# Redesigning a minibinder's contacts with a DUF1801 domain

Target, DUF1801 domain-containing protein from Microbacteriaceae: MAKPVDVSGTLDELDHPLRADIDEVRALVMGINPDISEQWKWNAPTFSYGGDYLFTFHLRPTDYLHLVVHHPDAPSVASELLEGDYKDGRRMIFLRGHDDVQARRDELERVIRELVRRTRER

Starting binder, a 91-residue minibinder: MSEEEEYERFVKPVVKALEKVGLSKEDVESLVVFPVDVTDIIEELIEGNEEEARRILKALLEYLSEEKGIELDEDAIFEELVRIAAEIKAQ

This is the structural model for those sequences.
């Protein structure tokens, strides 16, 4: 079994141009519920709760943040943040700069809390 | 780039090439709709970044194995993606 990957240490090595915004989103998400876990998976920070994934960062873009929401109930959550109409149920969140992260912070938190609630109530 | 141009340039060649490797339609669709998909890989290959392209492919195949129970041959898929990227670049 490979040694657990340190997400922050791996991000240090990547030196992503949007590292400060990535960390802000990570801190926001991890602050929602103590049982949310973070791991390095699929080449990015990946967040999960209660056996369901919440979202995975897509880090290849360097001038905006792209969150891939692949929680099974993502299609049922109403939010302007959730873009796409993918048949497999995934949805996308795009955050375009520090100001956008700040402006949409409360709605992002609401979306993640709703996904957590849906997992908990199964 | 228009949605039709993106389909013709990246999606259609990938679908055709992967069907030749013997993948089911469902397997091919999984490769183009997951959070990190073959379009990222093709773009890295076009840019000459073979190591990064392989890292992305490995992550995609790990996702498919763990979440969908789909097992695909990394080397076989990568070889086809290199061929596809070269064909696209030549256009």
């Amino acid at each position: 079994m490979a040694k657990p990957v340190d997400v922050s240490g791996t991000l240090d090595e990547l030196d992503h141009p949007l590292r400060a915004d990535i960390d802000e989103v990570r801190a926001l998400v991890m602050g929602i519920n103590p049982d949310i876990s973070e791991q390095w998976k699929w080449n990015a920070p990946t967040f999960s709760y209660g056996g369901d994934y919440l979202f995975t960062f897509h880090l290849r873009p360097t001038d905006y943040l792209h969150l891939v929401v692949h929680h099974p109930d993502a299609p049922s959550v109403a939010s302007e943040l959730l873009e796409g109409d993918y048949k497999d149920g995934r949805r996308m969140i795009f955050l375009r700069g520090h100001d956008d992260v700040q402006a949409r912070r409360d709605e992002l938190e609401r979306v993640i809390r709703e996904l957590v609630r849906r997992t908990r109530e199964r | 780039m228009s949605e039709e141009e993106e389909y013709e340039r990246f999606v259609k060649p990938v679908v055709k090439a992967l069907e030749k490797v013997g993948l089911s339609k469902e397997d091919v669709e999984s490769l183009v709709v997951f959070p990190v998909d073959v379009t990222d890989i093709i773009e890295e290959l076009i840019e000459g970044n073979e190591e990064e392209a392989r890292r992305i492919l490995k992550a995609l195949l790990e996702y498919l194995s763990e979440e969908k129970g789909i097992e695909l041959d990394e080397d076989a898929i990568f070889e086809e993606l290199v061929r596809i990227a070269a064909e696209i670049k030549a256009q």

Every structure and every binding effect described here is computed; none has been measured in a laboratory.

## Helix 4 at Asn43, and helix 1

The first candidate carries Ile56Asp, on the binder's helix 4. Its predicted binding is stronger than the starting design's, and it becomes the current lead. Ile56 only grazes the target's Asn43, whereas Asp56 hydrogen-bonds to it. A likely reason is that a polar side chain suits polar Asn43 better than a greasy one does. The gain comes even though the binder's Glu67 loses its packing against the target's Trp42.

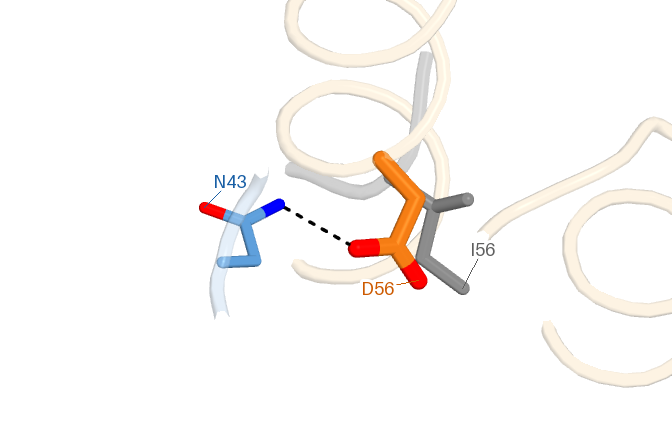
Close-up of Ile56Asp beside the target's Asn43, with the old side chain in gray, the new one in orange and the target in blue. Throughout, dashed lines are the polar contacts of just the one model drawn; only those that persist from model to model count as bonds in the text.

Glu6Arg, on helix 1, comes next. The mutation is predicted to be neutral, and the current lead stays in place. Neither Glu6 nor Arg6 holds a steady contact with the target, which fits the absence of an effect despite the reversal of charge. Elsewhere, the backbone of the binder's Pro35 gains a hydrogen bond to the target's His58, and Glu67 packs on Trp42 again, with no overall benefit predicted.

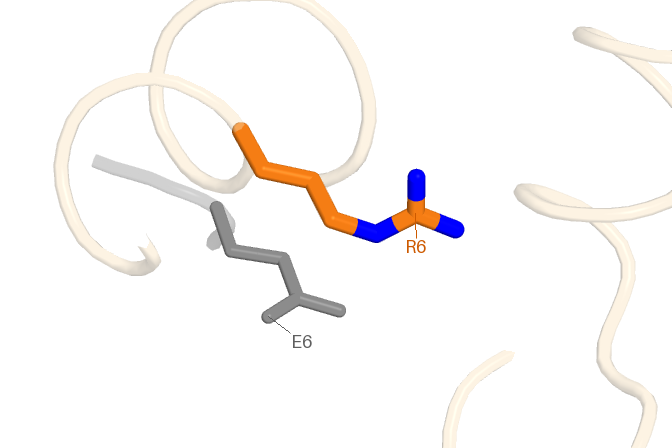
Close-up of Glu6Arg, with no target residue near enough to be drawn.

The following candidate combines Pro35Ser + Asp56Asn + Glu62Phe, one mutation in the loop between helices 2 and 3 and two on helix 4. Predicted binding is far weaker, so the current lead is kept. In that lead, Pro35 lightly touches His58 and Val68, Asp56 hydrogen-bonds to Asn43, and Glu62 brushes Trp42. The new model gives no reliable placement for the binder, so the replacement contacts cannot be read, and the loss cannot be assigned to any one of the three.

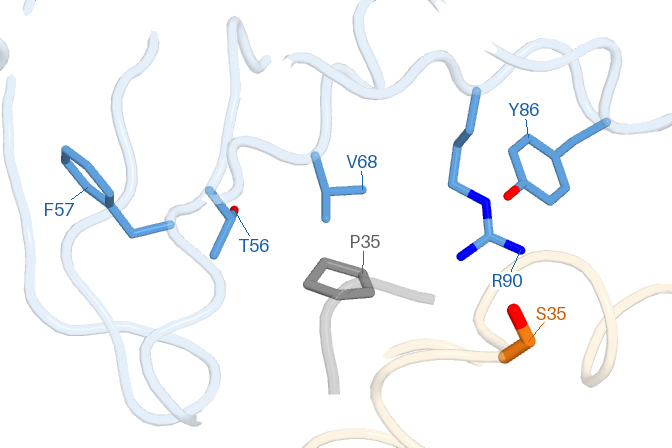
Close-up of Pro35Ser, with the variant laid onto the earlier design's pose, near the target's Thr56, Phe57, Val68, Tyr86 and Arg90.

## Helix 3 at Arg60, and the neighboring loop

Glu47Asn alters helix 3. It is predicted to weaken binding, and the current lead remains. Glu47 forms a salt bridge with the target's Arg60; Asn47 has no steady contact. The probable cause is simple: asparagine is neutral and cannot pair its charge with arginine's. New packing by the binder's Val33 on Met92 and Phe34 on Arg90 does not make up the difference.

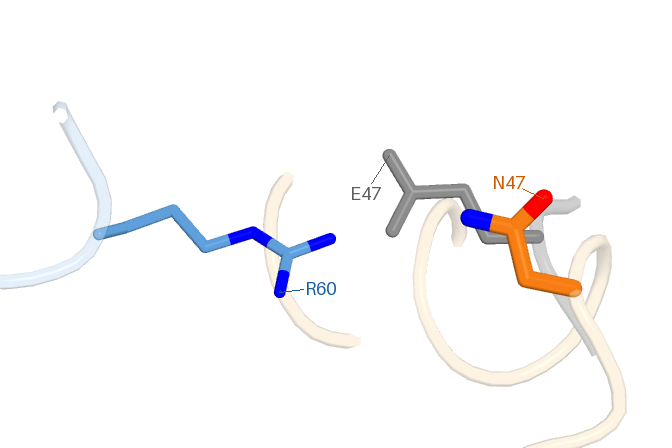
Close-up of Glu47Asn beside the target's Arg60.

Phe34Leu sits in the loop between helices 2 and 3. Predicted binding is essentially unchanged, and the current lead stands. Phe34 touches the target's Arg90 only lightly, while Leu34 packs against it. Pro35, Val36 and Glu67 also gain packing on Trp42. The contacts do not explain why these additions bring no predicted gain.

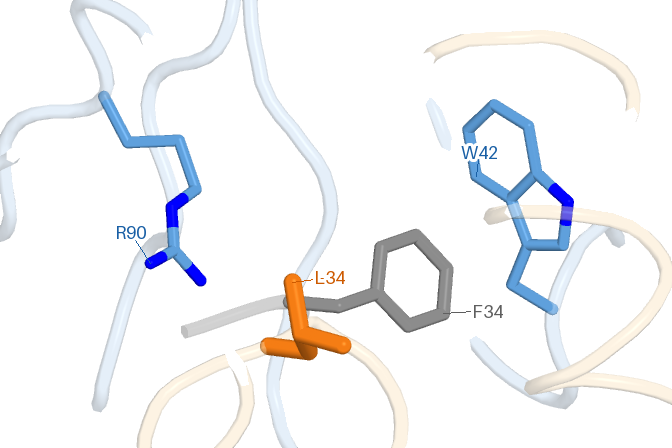
Close-up of Phe34Leu with the target's Trp42 and Arg90.

## Helix 4 across Trp42

Ala59Asn is on helix 4. The mutation is predicted to be deleterious, and the current lead is retained. Ala59 packs on Trp42; Asn59 makes only slight contact with Trp42 and Asn43. A polar side chain is probably less suited to the broad aromatic surface of Trp42. Other contacts shift too: the Arg55 backbone loses its hydrogen bond to Asn43, Glu66 loses one to Tyr53, and Lys68 exchanges its salt bridge with Asp88 for a hydrogen bond to that residue's backbone.

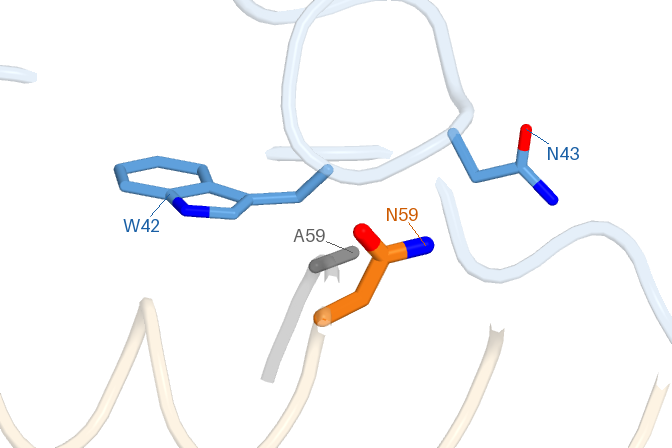
Close-up of Ala59Asn with the target's Trp42 and Asn43.

Glu67Met lies further along the same helix. Predicted binding is stronger, and this candidate becomes the current lead. Glu67 packs on the target's Tyr53, while Met67 packs on both Tyr53 and Trp42. The likely advantage is that an uncharged, nonpolar side chain is better matched to two aromatic rings. One less welcome change accompanies it: the binder's Lys68 now lies close to the target's Arg90, which has the same charge.

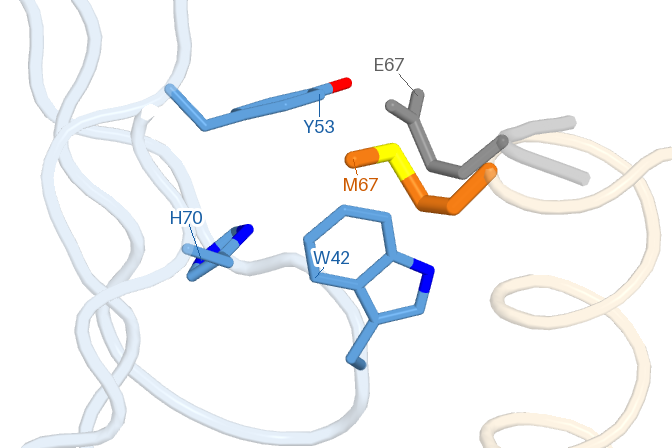
Close-up of Glu67Met with the target's Trp42, Tyr53 and His70.

The next candidate pairs Ala59Leu + Tyr63Trp, both on helix 4. Together they are predicted to weaken binding severely, and the current lead is unchanged. Ala59 and Tyr63 each pack on Trp42. Leu59 adds contact with Asn43, and Trp63 adds contact with Arg90, yet hydrogen bonds to Asn43 from the Arg55 backbone and from Asp56 disappear, as does Val33's packing on Arg90. Both new side chains are larger, so crowding may be disturbing the fit, but the pair does not show which one matters.

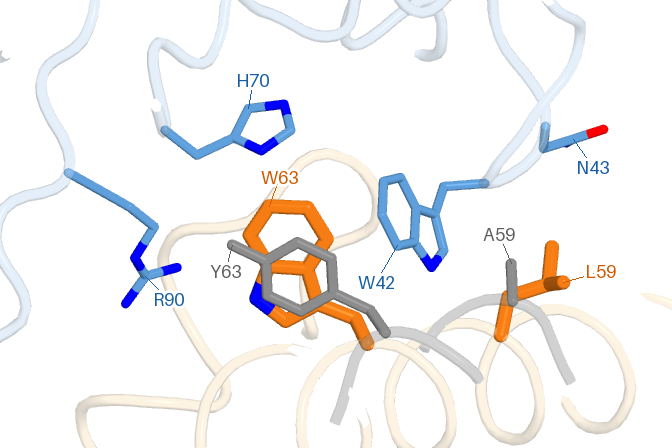
Close-up of Ala59Leu and Tyr63Trp with the target's Trp42, Asn43, His70 and Arg90.

Arg55His + Tyr63Phe + Lys68Pro also changes helix 4 in several places. The predicted effect is a large loss of binding, leaving the current lead as it was. Before the change, Arg55 packs on Asn43 and hydrogen-bonds to it through its backbone, Tyr63 packs on Trp42, and Lys68 forms a salt bridge with Asp88. No trustworthy arrangement emerges for the triple variant. Proline cannot replace lysine's charge opposite Asp88, which may contribute, but the three effects cannot be separated.

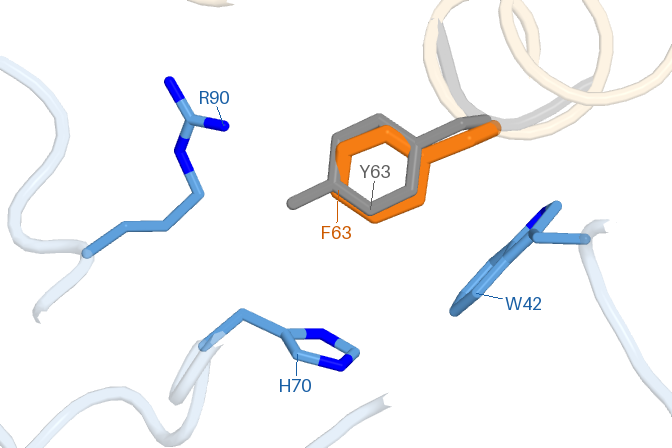
Close-up of Tyr63Phe, with the variant laid onto the earlier design's pose, near the target's Trp42, His70 and Arg90.

## Helix 1 and loop position 34

Glu3Met is a helix 1 mutation. It is predicted to be neutral, so the current lead does not change. Neither the glutamate nor the methionine has a steady partner on the target in these models, consistent with the flat result.

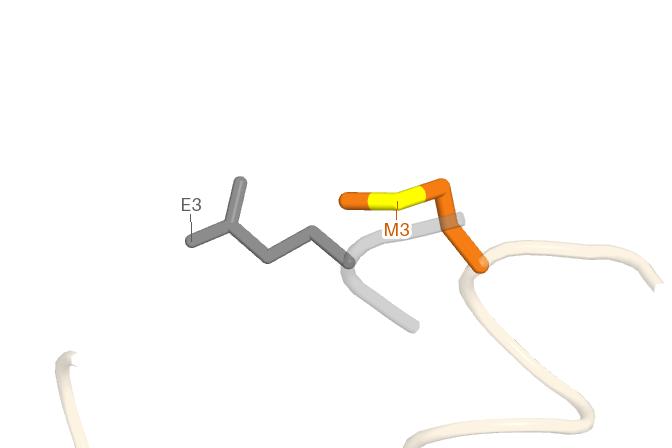
Close-up of Glu3Met, with no target residue near enough to be drawn.

Phe34Gly returns to the loop between helices 2 and 3. Its predicted binding is stronger, and it becomes the current lead. Phe34 packs on Met92 and hydrogen-bonds to Arg90 through its backbone; Gly34 merely skims His58, Val68 and Arg90. Nearby, Val33 moves its packing from Arg90 to Met92. The contact list does not clearly account for the gain. Perhaps the loop fits better without a large side chain here, which would be compatible with the neutral result for Leu34, itself still bulky.

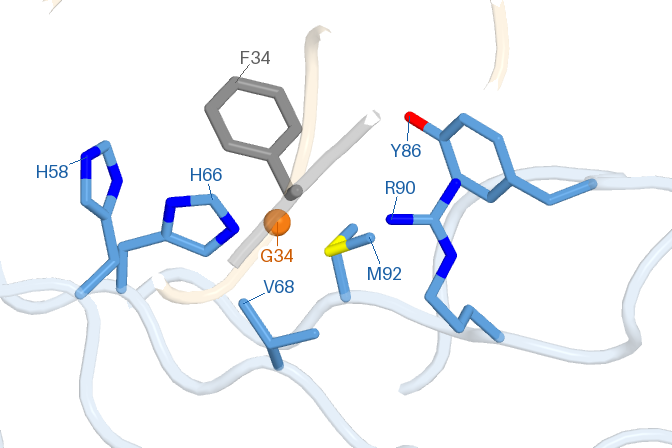
Close-up of Phe34Gly with the target's His58, His66, Val68, Tyr86, Arg90 and Met92.

## Helices 3 and 4 at Arg60 and Asn43

Arg55Thr changes helix 4. Predicted binding holds level, and the current lead is kept. The hydrogen bond to Asn43 comes from the backbone of residue 55, and it survives the mutation, a plausible reason for the tolerance. Small additions appear elsewhere, with Glu26 packing on the target's Lys87 and Ala59 on Asn43.

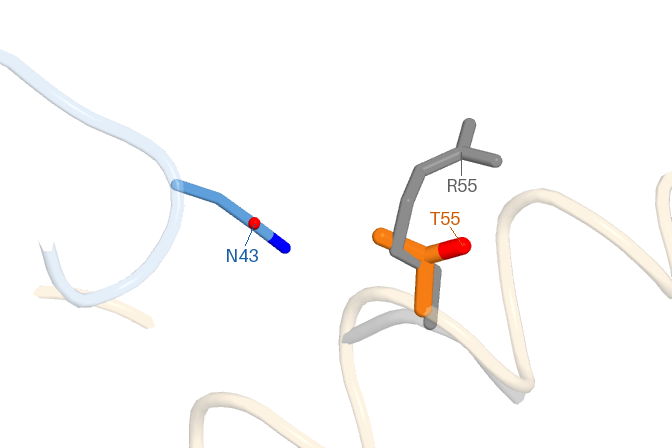
Close-up of Arg55Thr beside the target's Asn43.

Asp40His is on helix 3. Binding is predicted to be far weaker, and the current lead stays. Asp40 hydrogen-bonds to His58 and packs on His58 and Arg60. His40 instead hydrogen-bonds to Arg60 and packs there, giving up His58. Glu44 loses its salt bridge with Arg60, and the Arg55 backbone loses its bond to Asn43. Removing an acidic group from beside basic Arg60 probably hurts, and the new contacts of Glu26 with Lys87 and of the Gly34 backbone with His58 do not compensate.

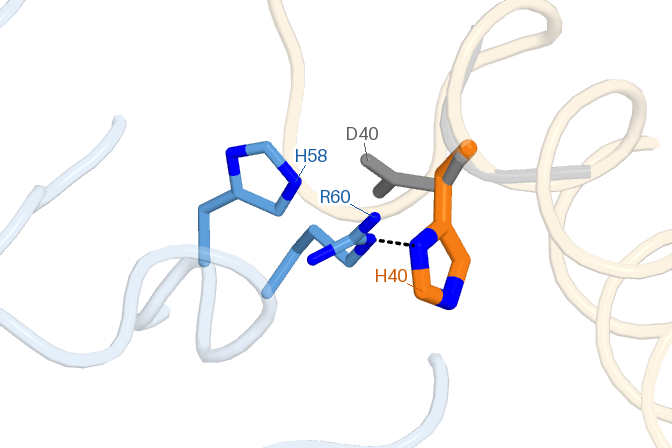
Close-up of Asp40His with the target's His58 and Arg60.

Val33Asn + Asp40Ser + Ala59Tyr spans the loop, helix 3 and helix 4. This combination is predicted to be strongly deleterious, and the current lead is untouched. Val33 packs on Tyr86 and Met92 and hydrogen-bonds to Arg90 through its backbone, while Asn33 keeps only a hydrogen bond to Tyr86. Ser40 barely meets Arg60, in place of Asp40's contacts with His58 and Arg60. Tyr59 packs on Trp42, as Ala59 does, and also on Asn43. Glu44 and Glu47 both lose their salt bridges with Arg60. The damage is broad, and no single mutation can be blamed from this candidate alone.

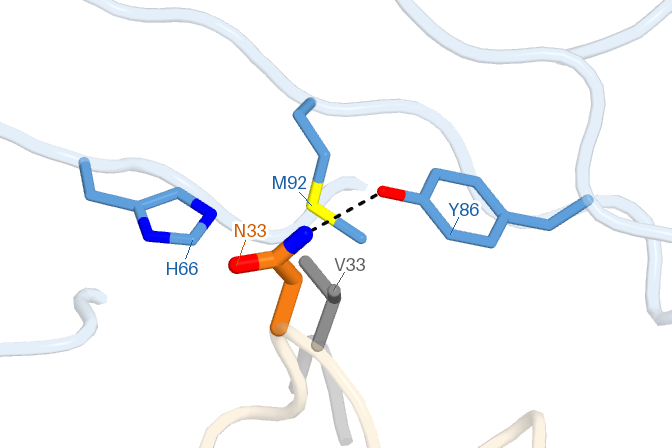
Close-up of Val33Asn with the target's His66, Tyr86 and Met92.

Glu44Asp makes a conservative change on helix 3. There is no meaningful difference in predicted binding, and the current lead remains. Both side chains form a salt bridge with Arg60, so retention of the negative charge probably explains the result. The Asp40 backbone gains a hydrogen bond to Arg60, while the one from the Arg55 backbone to Asn43 is lost.

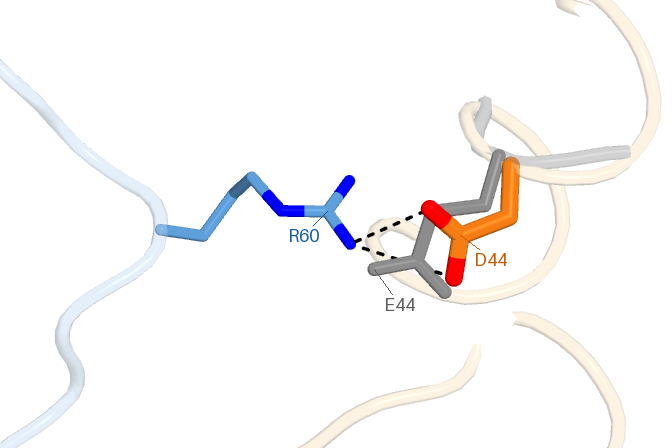
Close-up of Glu44Asp beside the target's Arg60.

Glu26Leu + Pro35Lys + Glu44Asp touches helix 2, the loop and helix 3. Predicted binding is much weaker, and the current lead carries on. Glu26 has only a faint contact with Lys87, which Leu26 lacks. Pro35 packs on Thr56 and Val68; Lys35 just reaches His58, and Val33 no longer packs on Met92. Asp44 retains its salt bridge with Arg60 and is neutral by itself, so suspicion falls on the other two mutations or on the combination. Placing a charged lysine where proline met nonpolar Val68 is a plausible contributor, not an isolated cause.

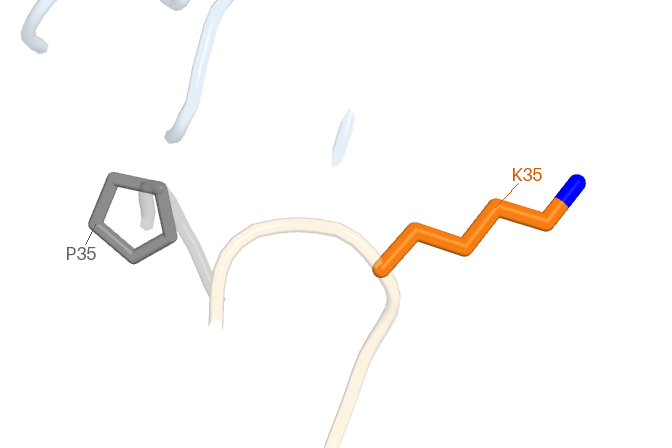
Close-up of Pro35Lys, with the old binder laid onto the new pose and no target residue near enough to be drawn.

## The loop, helix 2 and helix 1

Asp37Thr + Glu52Leu joins a loop mutation to one on helix 4. The pair is predicted to strengthen binding, and it enters the current lead. Asp37 only brushes His58 and Glu52 only brushes Arg60; neither replacement has a steady target contact. Ala59 gains packing on Asn43. These contacts do not explain the improvement, nor do they divide it between the two mutations.

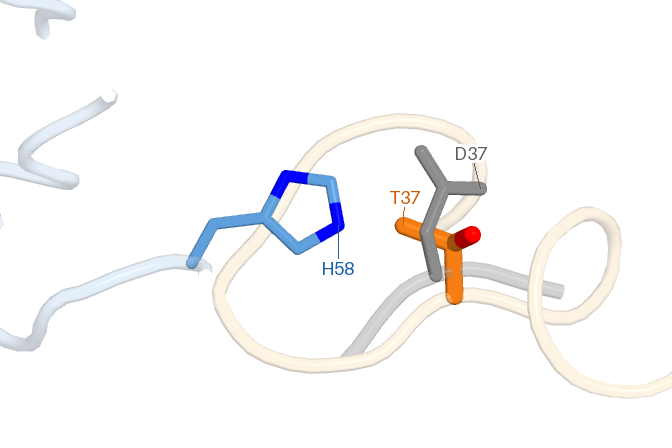
Close-up of Asp37Thr beside the target's His58.

Glu3Met + Glu6Arg + Ser30Ile places two mutations on helix 1 and one on helix 2. Predicted binding is stronger again, and all three are carried into the current lead. Met3 now packs on Tyr64 and Phe94, Arg6 lightly touches His58 and Arg60, and Ile30 keeps the same slight contacts with Asp88 and Arg90 that Ser30 has. The Met1 backbone also gains a hydrogen bond to Asp63, and Pro35 gains packing on Trp42. Nonpolar Met3 against aromatic residues is a reasonable source of benefit. Still, Glu3Met and Glu6Arg were each neutral alone in earlier leads, and Ser30Ile has not been tested separately.

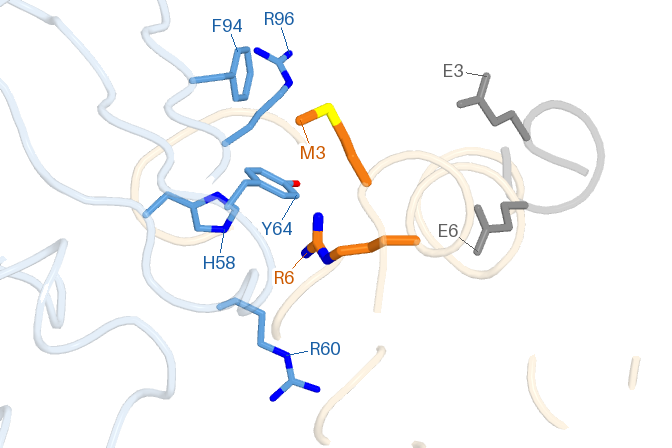
Close-up of Glu3Met and Glu6Arg, with the old binder laid onto the new pose, near the target's His58, Arg60, Tyr64, Phe94 and Arg96.

Val33Ser is in the loop between helices 2 and 3. It is predicted to be deleterious, and the current lead is not replaced. Val33 packs on Tyr86 and Met92 and hydrogen-bonds to Arg90 through its backbone; Ser33 has no steady contact at all. Serine is smaller and more polar, probably a poorer match for the nonpolar side of this site. Helix 1 is affected as well, losing Met3's packing on Tyr64 and Phe94 and the Met1 backbone bond to Asp63. New packing of Tyr63 on His70 does not offset this.

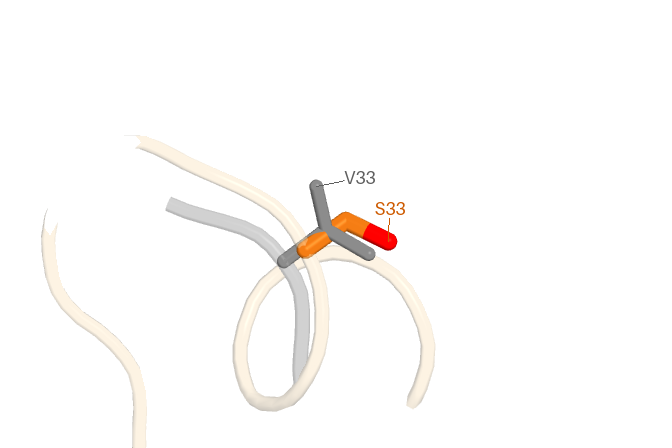
Close-up of Val33Ser, with the old binder laid onto the new pose and no target residue near enough to be drawn.

## The complete interface

The overall best design is the lead carrying Ile56Asp + Glu67Met + Phe34Gly + Asp37Thr + Glu52Leu + Glu3Met + Glu6Arg + Ser30Ile. Its predicted binding is far stronger than the starting design's.

Final binder: MSMEERYERFVKPVVKALEKVGLSKEDVEILVVGPVTVTDIIEELIEGNEELARRDLKALLEYLSEMKGIELDEDAIFEELVRIAAEIKAQ

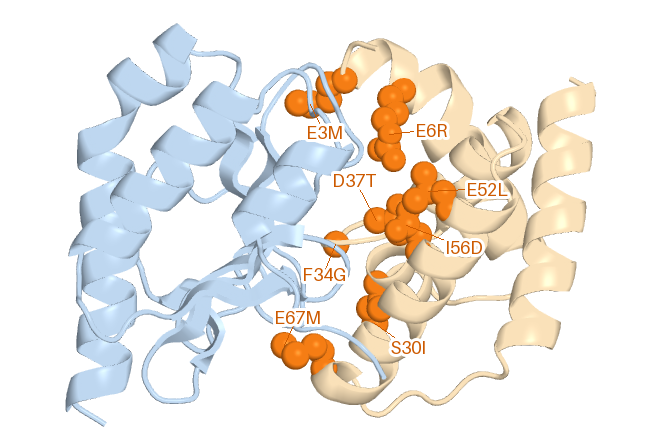
The whole final complex, with the target in pale blue, the binder in pale orange and the side chains that differ from the start as orange spheres.

## What this target wants from a binder

Around the target's Arg60, the predictions favor acidic side chains on helix 3. Asp40, Glu43, Glu44 and Glu47 all contact it in the final model. Position 44 accepts either acid, whereas neutral Asn47 and the Asp40His change are predicted to cost binding. Glu43 was never varied, so its value is inferred from its salt bridge alone.

Across Trp42 and Tyr53, the predictions favor a nonpolar side chain at position 67, where methionine improves on glutamate. Small Ala59 is the best option tried: asparagine is worse alone, and leucine and tyrosine appear only in losing combinations. Tyr63 also packs on Trp42, but its replacements were never isolated. Beside Asn43, Asp56 is favored over isoleucine, while position 55 tolerates threonine and seems to matter mainly through its backbone.

In the loop, Val33 is favored for nonpolar contact with Tyr86 and Met92, and serine is predicted to be a poor substitute. Glycine is preferred at position 34. Pro35 is worth keeping, though both of its replacements were tested only alongside other mutations. On helix 1, Met3 can meet Tyr64 and Phe94, but its benefit appears only in a combination.

At the edges, Glu66 pairs with Lys41 and Lys68 with Asp88, matches of opposite charge that merit preservation even though neither has been tested alone. Overall, the predictions advise against removing acids that face Arg60, putting polar groups against the aromatic and nonpolar patches, or enlarging position 59 without checking each change separately.